# Replacements in an antibody Fv designed against EngB

The target was the bacterial probable GTP-binding protein EngB.

Target sequence: MNLREVKLVTTAYLPDQLILTGALQVAFAGRSNVGKSSLLNRLFNRKGLAKVSNSPGKTQSVNYFLVNDQIYFVDLPGYGYAKTSAQERRRWQKLLEHYFENSKALAGLAHLIDIRHEPSEHDVLLHEWTAPLVKYHLYVLTKSDKVSRTRQVQAAAALAKQFQIDRESIVSFSAETGDNKHLILQWVSSLMEAKS

Starting Fv, numbered sequentially along each chain: VH: QVQLVQSGAEVKKPGASVKVSCKASGYSFDYGSIHWVRQAPGQGLEWMGNIDIQFGDTNYAEKFKNRVTMTRDTSISTAYMELSRLRSDDTAVYYCARSKFEMGLDYWGQGTLVTVSS VL: DIVMTQSPLSLPVTPGEPASISCRSSQNLLRRYGSTRLEWYLQKPGQSPQLLIYKVSSRASGVPDRFSGSGSGTDFTLKISRVEAEDVGVYYCFQQYGDSRTFGQGTKVEIK

Folding the sequences together gives this model.
């Protein structure tokens, strides 16, 4: 897949603002600070198009990037930020529940997990919740440049065992080096071919 | 143009070993898995095992676990299957096949006939 | 070991007619997480196997829409809505569950 054009076309804060039908969608999810914005900007070959938010009180949203006028890359809000208010967590939860339960256009979920840490409780909950709702999953072990090759193998094996998933659902990735960027794009292309 | 090209036919005696190669081209040999499947004359398909290309770990069918070794060399885009202590009922065509993204064994090699006879 | 049992083992067909092949597993293939990995392959005479269907019902690239897969749990079916002469060969189901991978025994489809 060659990304000729990428545009942020919609930002959704409430369920009625979500795009749930039409062009195919691939969603990206993970804990705050997992490196999702860096991954997206590396895929887009663009600086700062996908924004990182670490500030307390920032409103979380679903961002729709239209790629090649064909497919949405959907940037889901990060979870597990300790300073998020209870009210904002409830709004976030309702937004994502509506998205995952009602999107007819969602083809696949890329679930980002920092390779340096065991999956968090929120990572486990998202995995368990989305597994019956989304047909195609890719588990992306981010920040792979921060660990040895041996630790990458161990982390992938441990994730496969814990999440009860096949090894070929797991990819390591580094936004710093660009390692395995093409695998994520190949996965997206495979989802587009499966729908045609 | 994804292709998996396997090494040529081999004739072996009982007790020997065979190492079959599977060279990939037309895609990046850095992810997914290579599966090995055999077919005895007039028989069905039998899964032997697989190797994950990214991480190098293997999964073998219980029947072959003590006799098979699967490896890969990413620098030359090649997977290998070695079967030891051959016996006459190991006579078969041996296939390699690629799998990515849980989308099945989408490309297969041409097969390698291994004949084990005294 | 998960045993995959195909029915029938031999299926004579008339071109233009529908055909159906059953595949039954010795245990439930429903995964705790993720889609069931049940695949169908065709091996035409003298050829390597080729992928038809993955994840129960998804057609592989280039596979005609006359091929469809269905089923859940222990029972799976491949249907050919209108058999063509080039559809002859041996059809195999294949399961991937945990560390287990097994083929069915095959169904030979041939022209009457």
């Amino acid at each position: 897949m060659n990304l000729r054009e990428v545009k942020l076309v919609t930002t959704a804060y409430l369920p009625d603002q979500l795009i749930l039908t039409g062009a195919l969608q691939v969603a990206f999810a993970g804990r705050s600070n997992v490196g999702k914005s860096s991954l997206l900007n590396r895929l887009f070959n663009r600086k700062g198009l996908a924004k990182v938010s670490n500030s307390p009180g920032k409103t979380q949203s679903v961002n729709y990037f239209l790629v090649n006028d064909q497919i949405y890359f959907v940037d889901l809000p990060g979870y597990g930020y300790a300073k998020t208010s209870a009210q904002e967590r409830r709004r976030w939860q309702k937004l994502l529940e509506h998205y995952f339960e009602n999107s007819k256009a969602l083809a696949g979920l890329a679930h980002l997990i920092d390779i340096r840490h065991e999956p968090s409780e929120h990572d486990v909950l998202l995995h368990e919740w989305t597994a019956p709702l989304v047909k195609y999953h890719l588990y992306v072990l981010t920040k792979s440049d921060k660990v040895s090759r041996t630790r990458q193998v161990q982390a992938a094996a441990a994730l496969a065992k814990q999440f009860q998933i096949d090894r070929e659902s797991i990819v390591s990735f580094s936004a710093e080096t660009g390692d395995n960027k093409h695998l994520i794009l190949q996965w997206v292309s495979s989802l587009m071919e499966a729908k045609s | 143009q994804v292709q998996l090209v396997q090494s040529g036919a081999e004739v072996k005696k009982p007790g020997a070993s065979v190492k079959v190669s599977c060279k990939a081209s037309g895609y990046s040999f850095d992810y997914g898995s290579i599966h090995w499947v055999r077919q005895a004359p007039g028989q069905g398909l039998e899964w032997m095992g697989n190797i994950d290309i990214q991480f190098g770990d293997t999964n073998y069918a219980e029947k072959f676990k003590n006799r098979v070794t699967m490896t890969r060399d990413t620098s030359i885009s090649t997977a290998y299957m070695e079967l030891s202590r051959l016996r006459s009922d190991d006579t078969a065509v041996y296939y390699c096949a690629r799998s990515k993204f849980e989308m099945g064994l989408d490309y297969w090699g041409q097969g390698t006939l291994v004949t084990v006879s005294s | 070991d998960i045993v995959m049992t195909q029915s029938p083992l031999s299926l004579p067909v008339t071109p233009g007619e529908p055909a159906s092949i059953s595949c039954r597993s010795s245990q439930n293939l429903l995964r705790r997480y993720g889609s069931t990995r049940l695949e169908w392959y065709l091996q035409k005479p003298g050829q390597s196997p080729q992928l038809l269907i993955y994840k129960v019902s998804s057609r592989a690239s280039g596979v005609p829409d006359r091929f469809s897969g269905s089923g859940s749990g222990t029972d799976f079916t491949l249907k050919i809505s209108r058999v063509e002469a080039e559809d002859v060969g041996v059809y195999y189901c294949f399961q991937q569950y945990g560390d287990s991978r097994t083929f069915g025994q095959g169904t030979k489809v041939e022209i009457k």

All structures and binding effects were predicted computationally rather than measured.

## Trial 1: heavy F101L

When heavy F101L was applied, predicted binding fell sharply. In CDR-H3, heavy Phe101 had packed against target Leu138, Gln186 and Trp187, and its backbone had hydrogen-bonded to target Glu168. Leucine kept only Trp187 of these and added target Ser190, while neighboring heavy Lys100 and Glu102 each lost a hydrogen bond. The smaller side chain may have seated the loop differently. The starting design remained the incumbent.

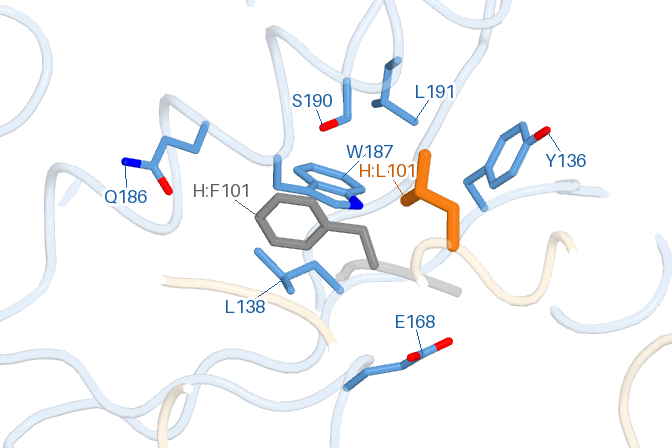
Heavy F101L is shown with the old side chain in gray, the new one in orange, and target residues including Leu138, Trp187 and Ser190 in blue. The close-ups each come from a single predicted structure, whose polar contacts are dashed; the text follows the consensus of the predictions, so the two can differ.

## Trial 2: light Q96R

Light Q96R appeared to improve modelled binding. Light Gln96, in CDR-L3, had made no lasting contact, whereas arginine formed a salt bridge with target Glu168. This charge pairing presumably outweighed losses elsewhere, including the bridge from light Arg31 to target Asp166. The replacement was carried forward.

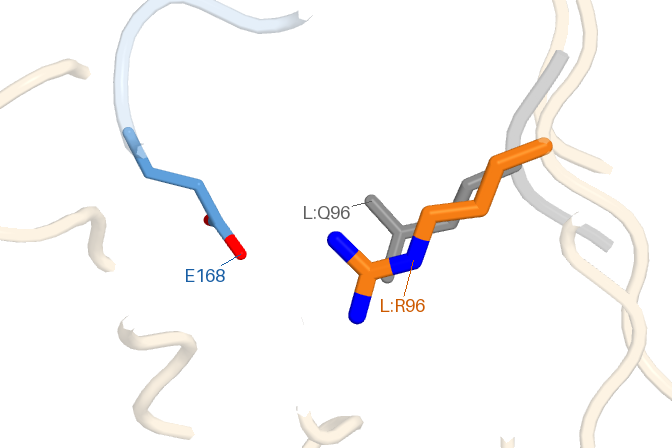
Light Q96R is shown with target Glu168.

## Trial 3: heavy F101M and M103W, light R32H

Predicted binding with heavy F101M, heavy M103W and light R32H was far weaker than for the incumbent. Heavy Met101 kept target Trp187 but exchanged Leu138 and Gln186 for Tyr136, Ser190 and Leu191. Heavy Trp103 retained methionine's partners, target Tyr136 and Ser190, and light residue 32 only grazed target Gln164 in either form. Heavy Tyr31 also lost its hold on target Glu168 and Val171. No single replacement could be blamed, and none was kept.

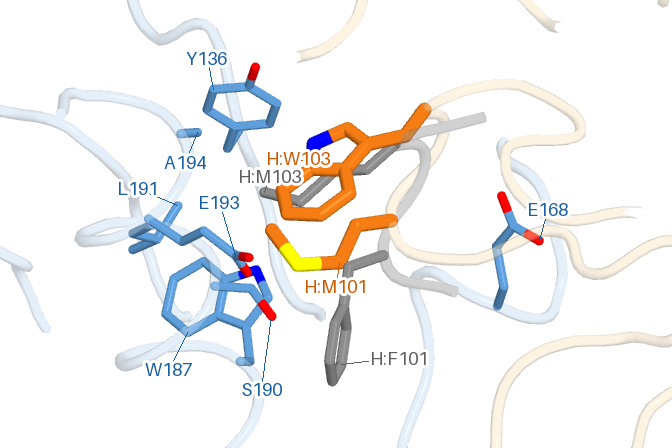
Heavy F101M and M103W are shown with target residues including Tyr136, Trp187 and Ser190.

## Trial 4: heavy F101N, light Y33S and S58D

With heavy F101N, light Y33S and light S58D applied, computed binding stayed about flat. Heavy Asn101 lay against target Trp187 and hydrogen-bonded to Ser190, giving up Leu138 and Gln186. Light Ser33 lost tyrosine's broad packing and its hydrogen bond to target Glu128, while light Asp58 turned a hydrogen bond with target Lys135 into a salt bridge. The new polar interactions may have offset the lost packing. The incumbent was retained.

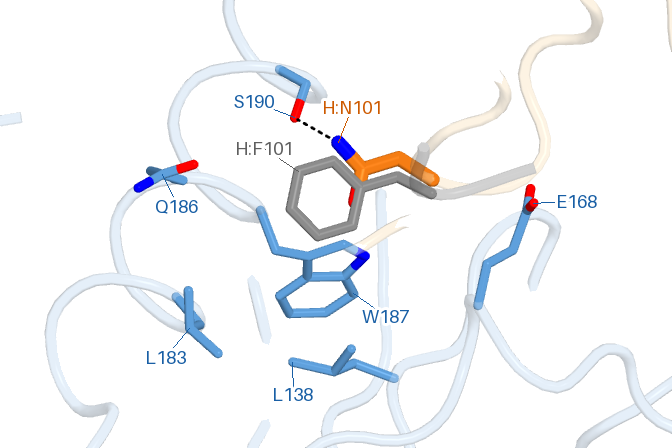
Heavy F101N is shown with target residues including Gln186, Trp187 and Ser190.

## Trial 5: heavy Y31F, Q54L and M103R, light G98Q

Heavy Y31F, Q54L and M103R, together with light G98Q, appeared to strengthen predicted binding. Heavy Phe31, in CDR-H1, lost a hydrogen bond to the target Glu168 backbone but extended its packing to Leu138 and Ile170. Heavy Leu54, in CDR-H2, traded hydrogen bonds to the target backbone at Ile170 and Ser172 for contact with Val171 and Leu183.

Heavy Arg103 stayed against target Tyr136 and hydrogen-bonded to the Ser190 backbone. Light Gln98 brushed target Gln164, where glycine had made no stable contact. Better coverage of a hydrophobic patch was a plausible explanation, although the contributions were not separated. All four replacements entered the incumbent.

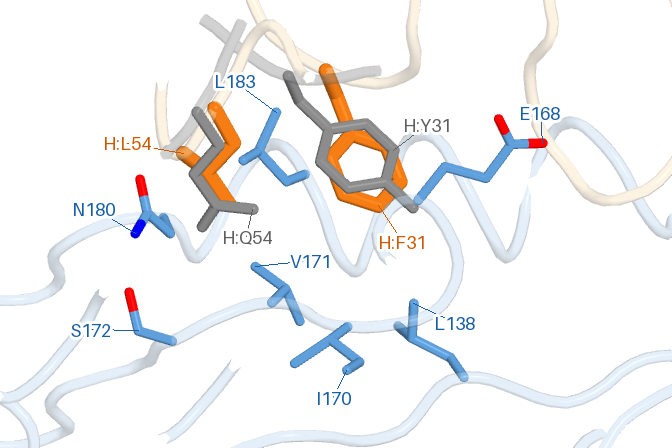
Heavy Y31F and Q54L are shown with target residues including Leu138, Ile170, Val171 and Leu183.

## Trial 6: heavy L54D, F101Y and E102Y

Computed binding for the heavy L54D, F101Y and E102Y variant was much weaker than for the incumbent. Heavy Leu54 had covered target Val171 and Leu183, heavy Phe101 had rested on the target helix around Trp187, and heavy Glu102 had engaged target Tyr136 and the His137 backbone. The variant could not be placed reliably, so its contacts were unknown. A charge beside the hydrophobic patch was one possible cost. The set was discarded.

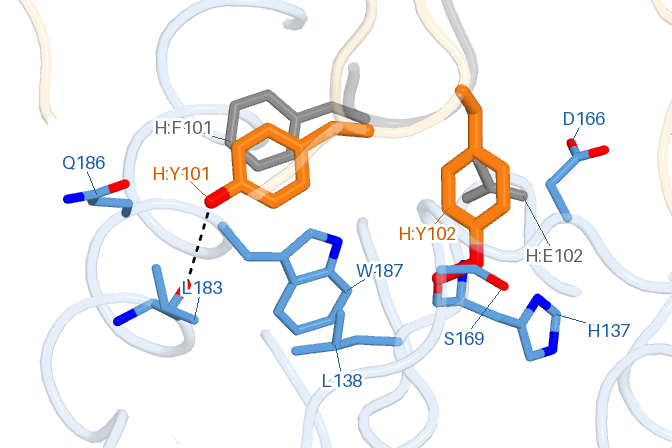
Heavy E102Y and F101Y are shown with target residues including His137, Gln186 and Trp187.

## Trial 7: heavy F31Y

When heavy F31Y restored the original tyrosine, predicted binding hardly moved. The hydrogen bond to the target Glu168 backbone returned and contact with Leu138 disappeared, while packing against Ile170, Val171 and Leu183 persisted. Either ring seemed adequate, suggesting that the gain in trial 5 owed more to the other replacements. Heavy Phe31 stayed.

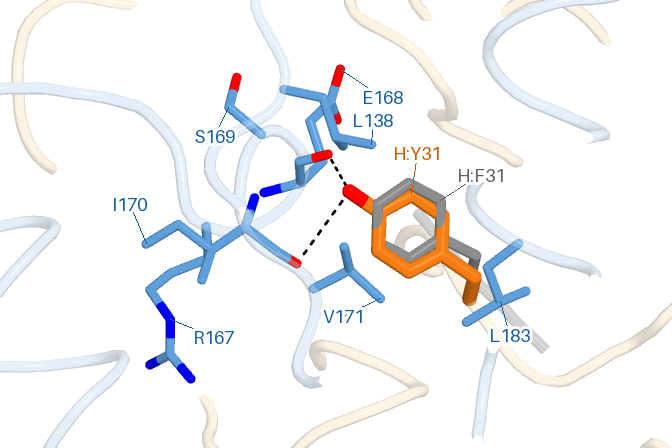
Heavy F31Y is shown with target residues including Glu168, Ile170, Val171 and Leu183.

## Trial 8: heavy S99N

Heavy S99N appeared to have little effect on modelled binding. Serine at this CDR-H3 position had hydrogen-bonded to target Glu168, and asparagine simply rested against that residue, implying that the bond was replaceable. The incumbent was unchanged.

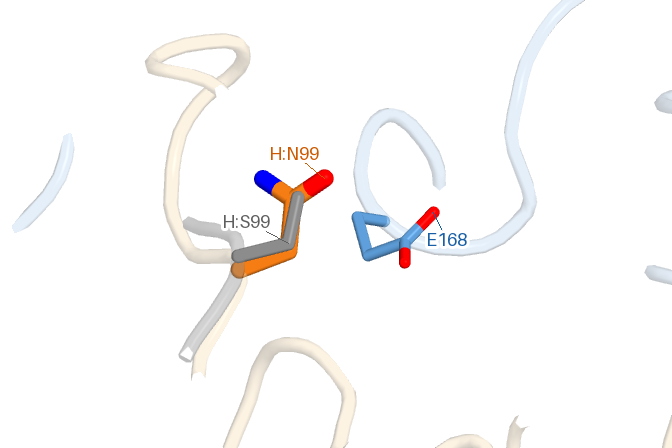
Heavy S99N is shown with target Glu168.

## Trial 9: heavy K100G and R103F, light R96Q

Predicted binding with heavy K100G, heavy R103F and light R96Q was weaker than for the incumbent. Heavy Gly100 lost lysine's hydrogen bond to target Gln186. Heavy Phe103 packed against target Tyr136 and Ser190 without arginine's hydrogen bond. Light Gln96 gave up a salt bridge, which in the incumbent involved target Asp166. These polar losses, or the reduced packing of heavy Phe31, could have contributed. None of the replacements was adopted.

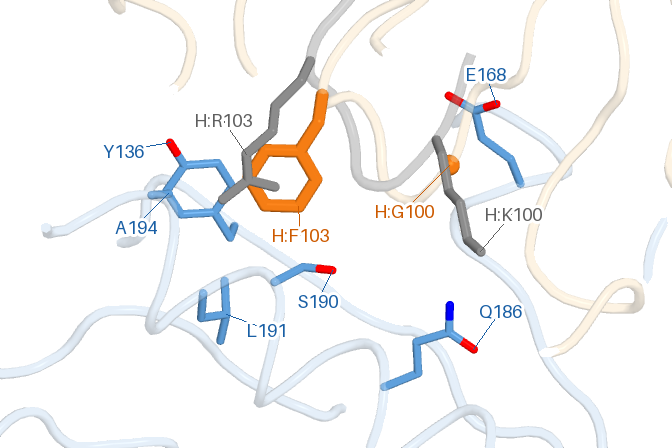
Heavy R103F and K100G are shown with target residues including Tyr136, Gln186 and Ser190.

## Trial 10: light S35T

With light S35T applied, computed binding stayed roughly level. Both serine and threonine at this CDR-L1 position only skimmed target Ala131, so the added methyl group probably had little to engage. Serine was retained.

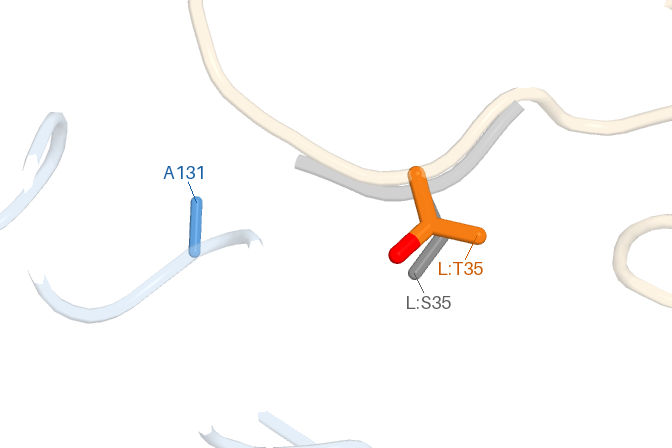
Light S35T is shown with target Ala131.

## Trial 11: heavy D52N and K100I, light S35N

Heavy D52N and K100I, combined with light S35N, appeared to improve predicted binding. Heavy Asn52 had only marginal contact with target Arg167, against which aspartate had packed. Heavy Ile100 lost the hydrogen bond to target Gln186, and light Asn35 remained peripheral, near target Ala131, Pro132 and Lys135. The contacts did not explain the gain. All three replacements were carried forward.

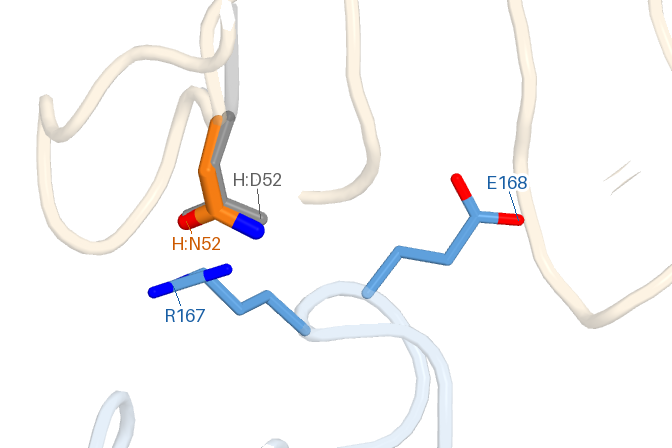
Heavy D52N is shown with target Arg167 and Glu168.

## Trial 12: light Y33L

Modelled binding for the light Y33L variant seemed level with the incumbent. Leucine preserved packing against target His127 and Glu128 but lost the Gln164 contact and the hydrogen bond to Glu128. Those interactions apparently added little, but the incumbent kept its tyrosine.

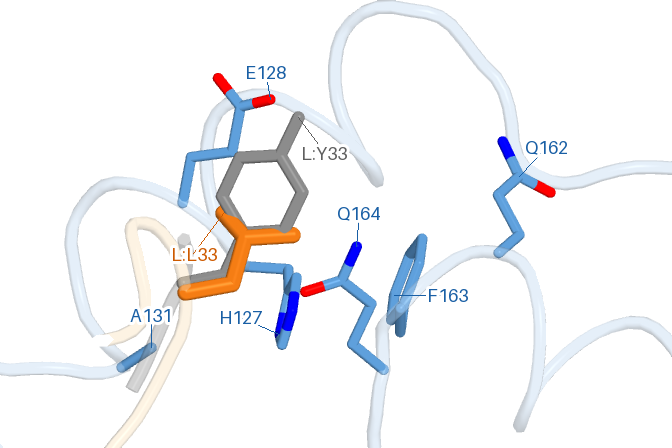
Light Y33L is shown with target residues including His127, Glu128 and Gln164.

## Trial 13: heavy F55L, light R31N and S58A

When heavy F55L, light R31N and light S58A were applied, predicted binding went down. Heavy Phe55 had spanned target Gln152, Val153 and Ala156 on a helix and Ile170 through Ser172 on a strand. Leucine packed against only Gln152 and Val153, and took over heavy Leu54's backbone hydrogen bond to target Arg149. Light Asn31 kept a hydrogen bond to the target Gln164 backbone, whereas light Ala58 lost one to target Lys135. Reduced packing was a plausible cause, though it was not isolated. The set was dropped.

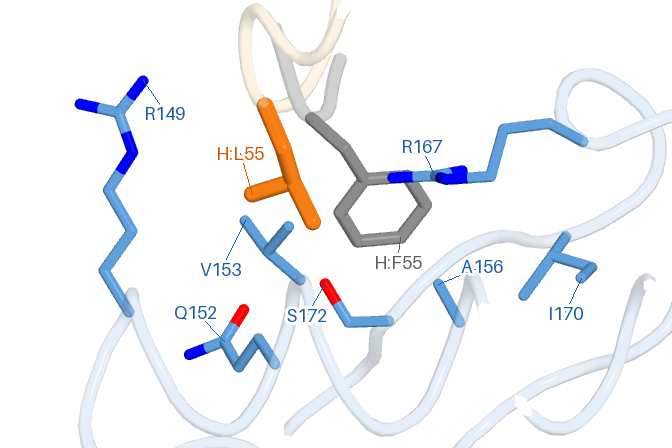
Heavy F55L is shown with target residues including Gln152, Val153, Ala156 and Ile170.

## Trial 14: heavy D57Q

Heavy D57Q appeared to impair computed binding. Aspartate at this CDR-H2 position had formed a salt bridge with target Arg167. Glutamine packed against and hydrogen-bonded to both Arg167 and target Val153, but these neutral contacts apparently could not replace the charge pair. Aspartate was retained.

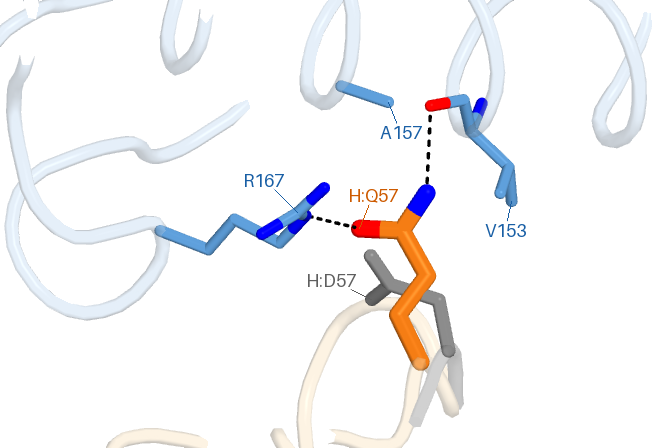
Heavy D57Q is shown with target Val153, Ala157 and Arg167.

## Final design and target preferences

The best design emerged from trial 11 and carried heavy Y31F, D52N, Q54L, K100I and M103R with light S35N, Q96R and G98Q. It was predicted to bind far better than the starting Fv, through a confidently modelled interface.

Final Fv: VH: QVQLVQSGAEVKKPGASVKVSCKASGYSFDFGSIHWVRQAPGQGLEWMGNINILFGDTNYAEKFKNRVTMTRDTSISTAYMELSRLRSDDTAVYYCARSIFERGLDYWGQGTLVTVSS VL: DIVMTQSPLSLPVTPGEPASISCRSSQNLLRRYGNTRLEWYLQKPGQSPQLLIYKVSSRASGVPDRFSGSGSGTDFTLKISRVEAEDVGVYYCFQRYQDSRTFGQGTKVEIK

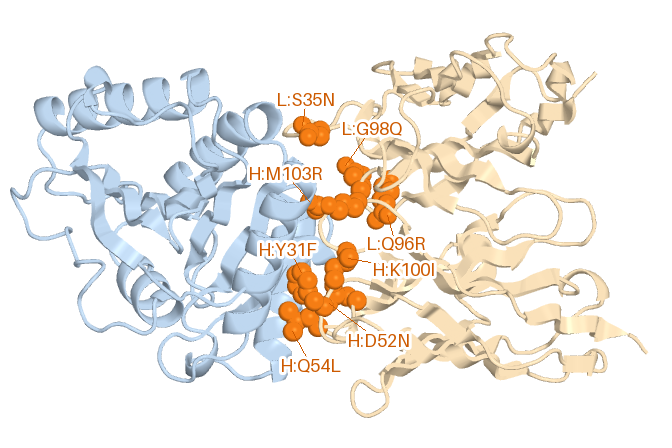
The final complex is shown with the target in pale blue, the binder in pale orange, and side chains that differ from the start as orange spheres.

The predictions favored hydrophobic coverage flanked by complementary charges. An aromatic residue at heavy 31 and leucine at heavy 54 covered target Val171 and Leu183, heavy Phe55 bridged a target helix and strand, and heavy Phe101 rested against target Trp187. An acid at heavy 57 suited target Arg167, which also paired with light Asp99. Arginine at light 96 suited the acidic region of target Asp166 and Glu168, and finally shared Asp166 with light Arg101. Heavy Arg103 combined packing against target Tyr136 with a hydrogen bond to the Ser190 backbone.

Heavy 99 and light 33 and 35 tolerated the replacements tried. The clearest changes to avoid were leucine at heavy 101 and neutral glutamine at heavy 57. Methionine or tyrosine at heavy 101, aspartate at heavy 54 and leucine at heavy 55 were also disfavored, but were tested only in combination. Asparagine at heavy 101 was tolerated in another combination, so a ring there did not seem essential.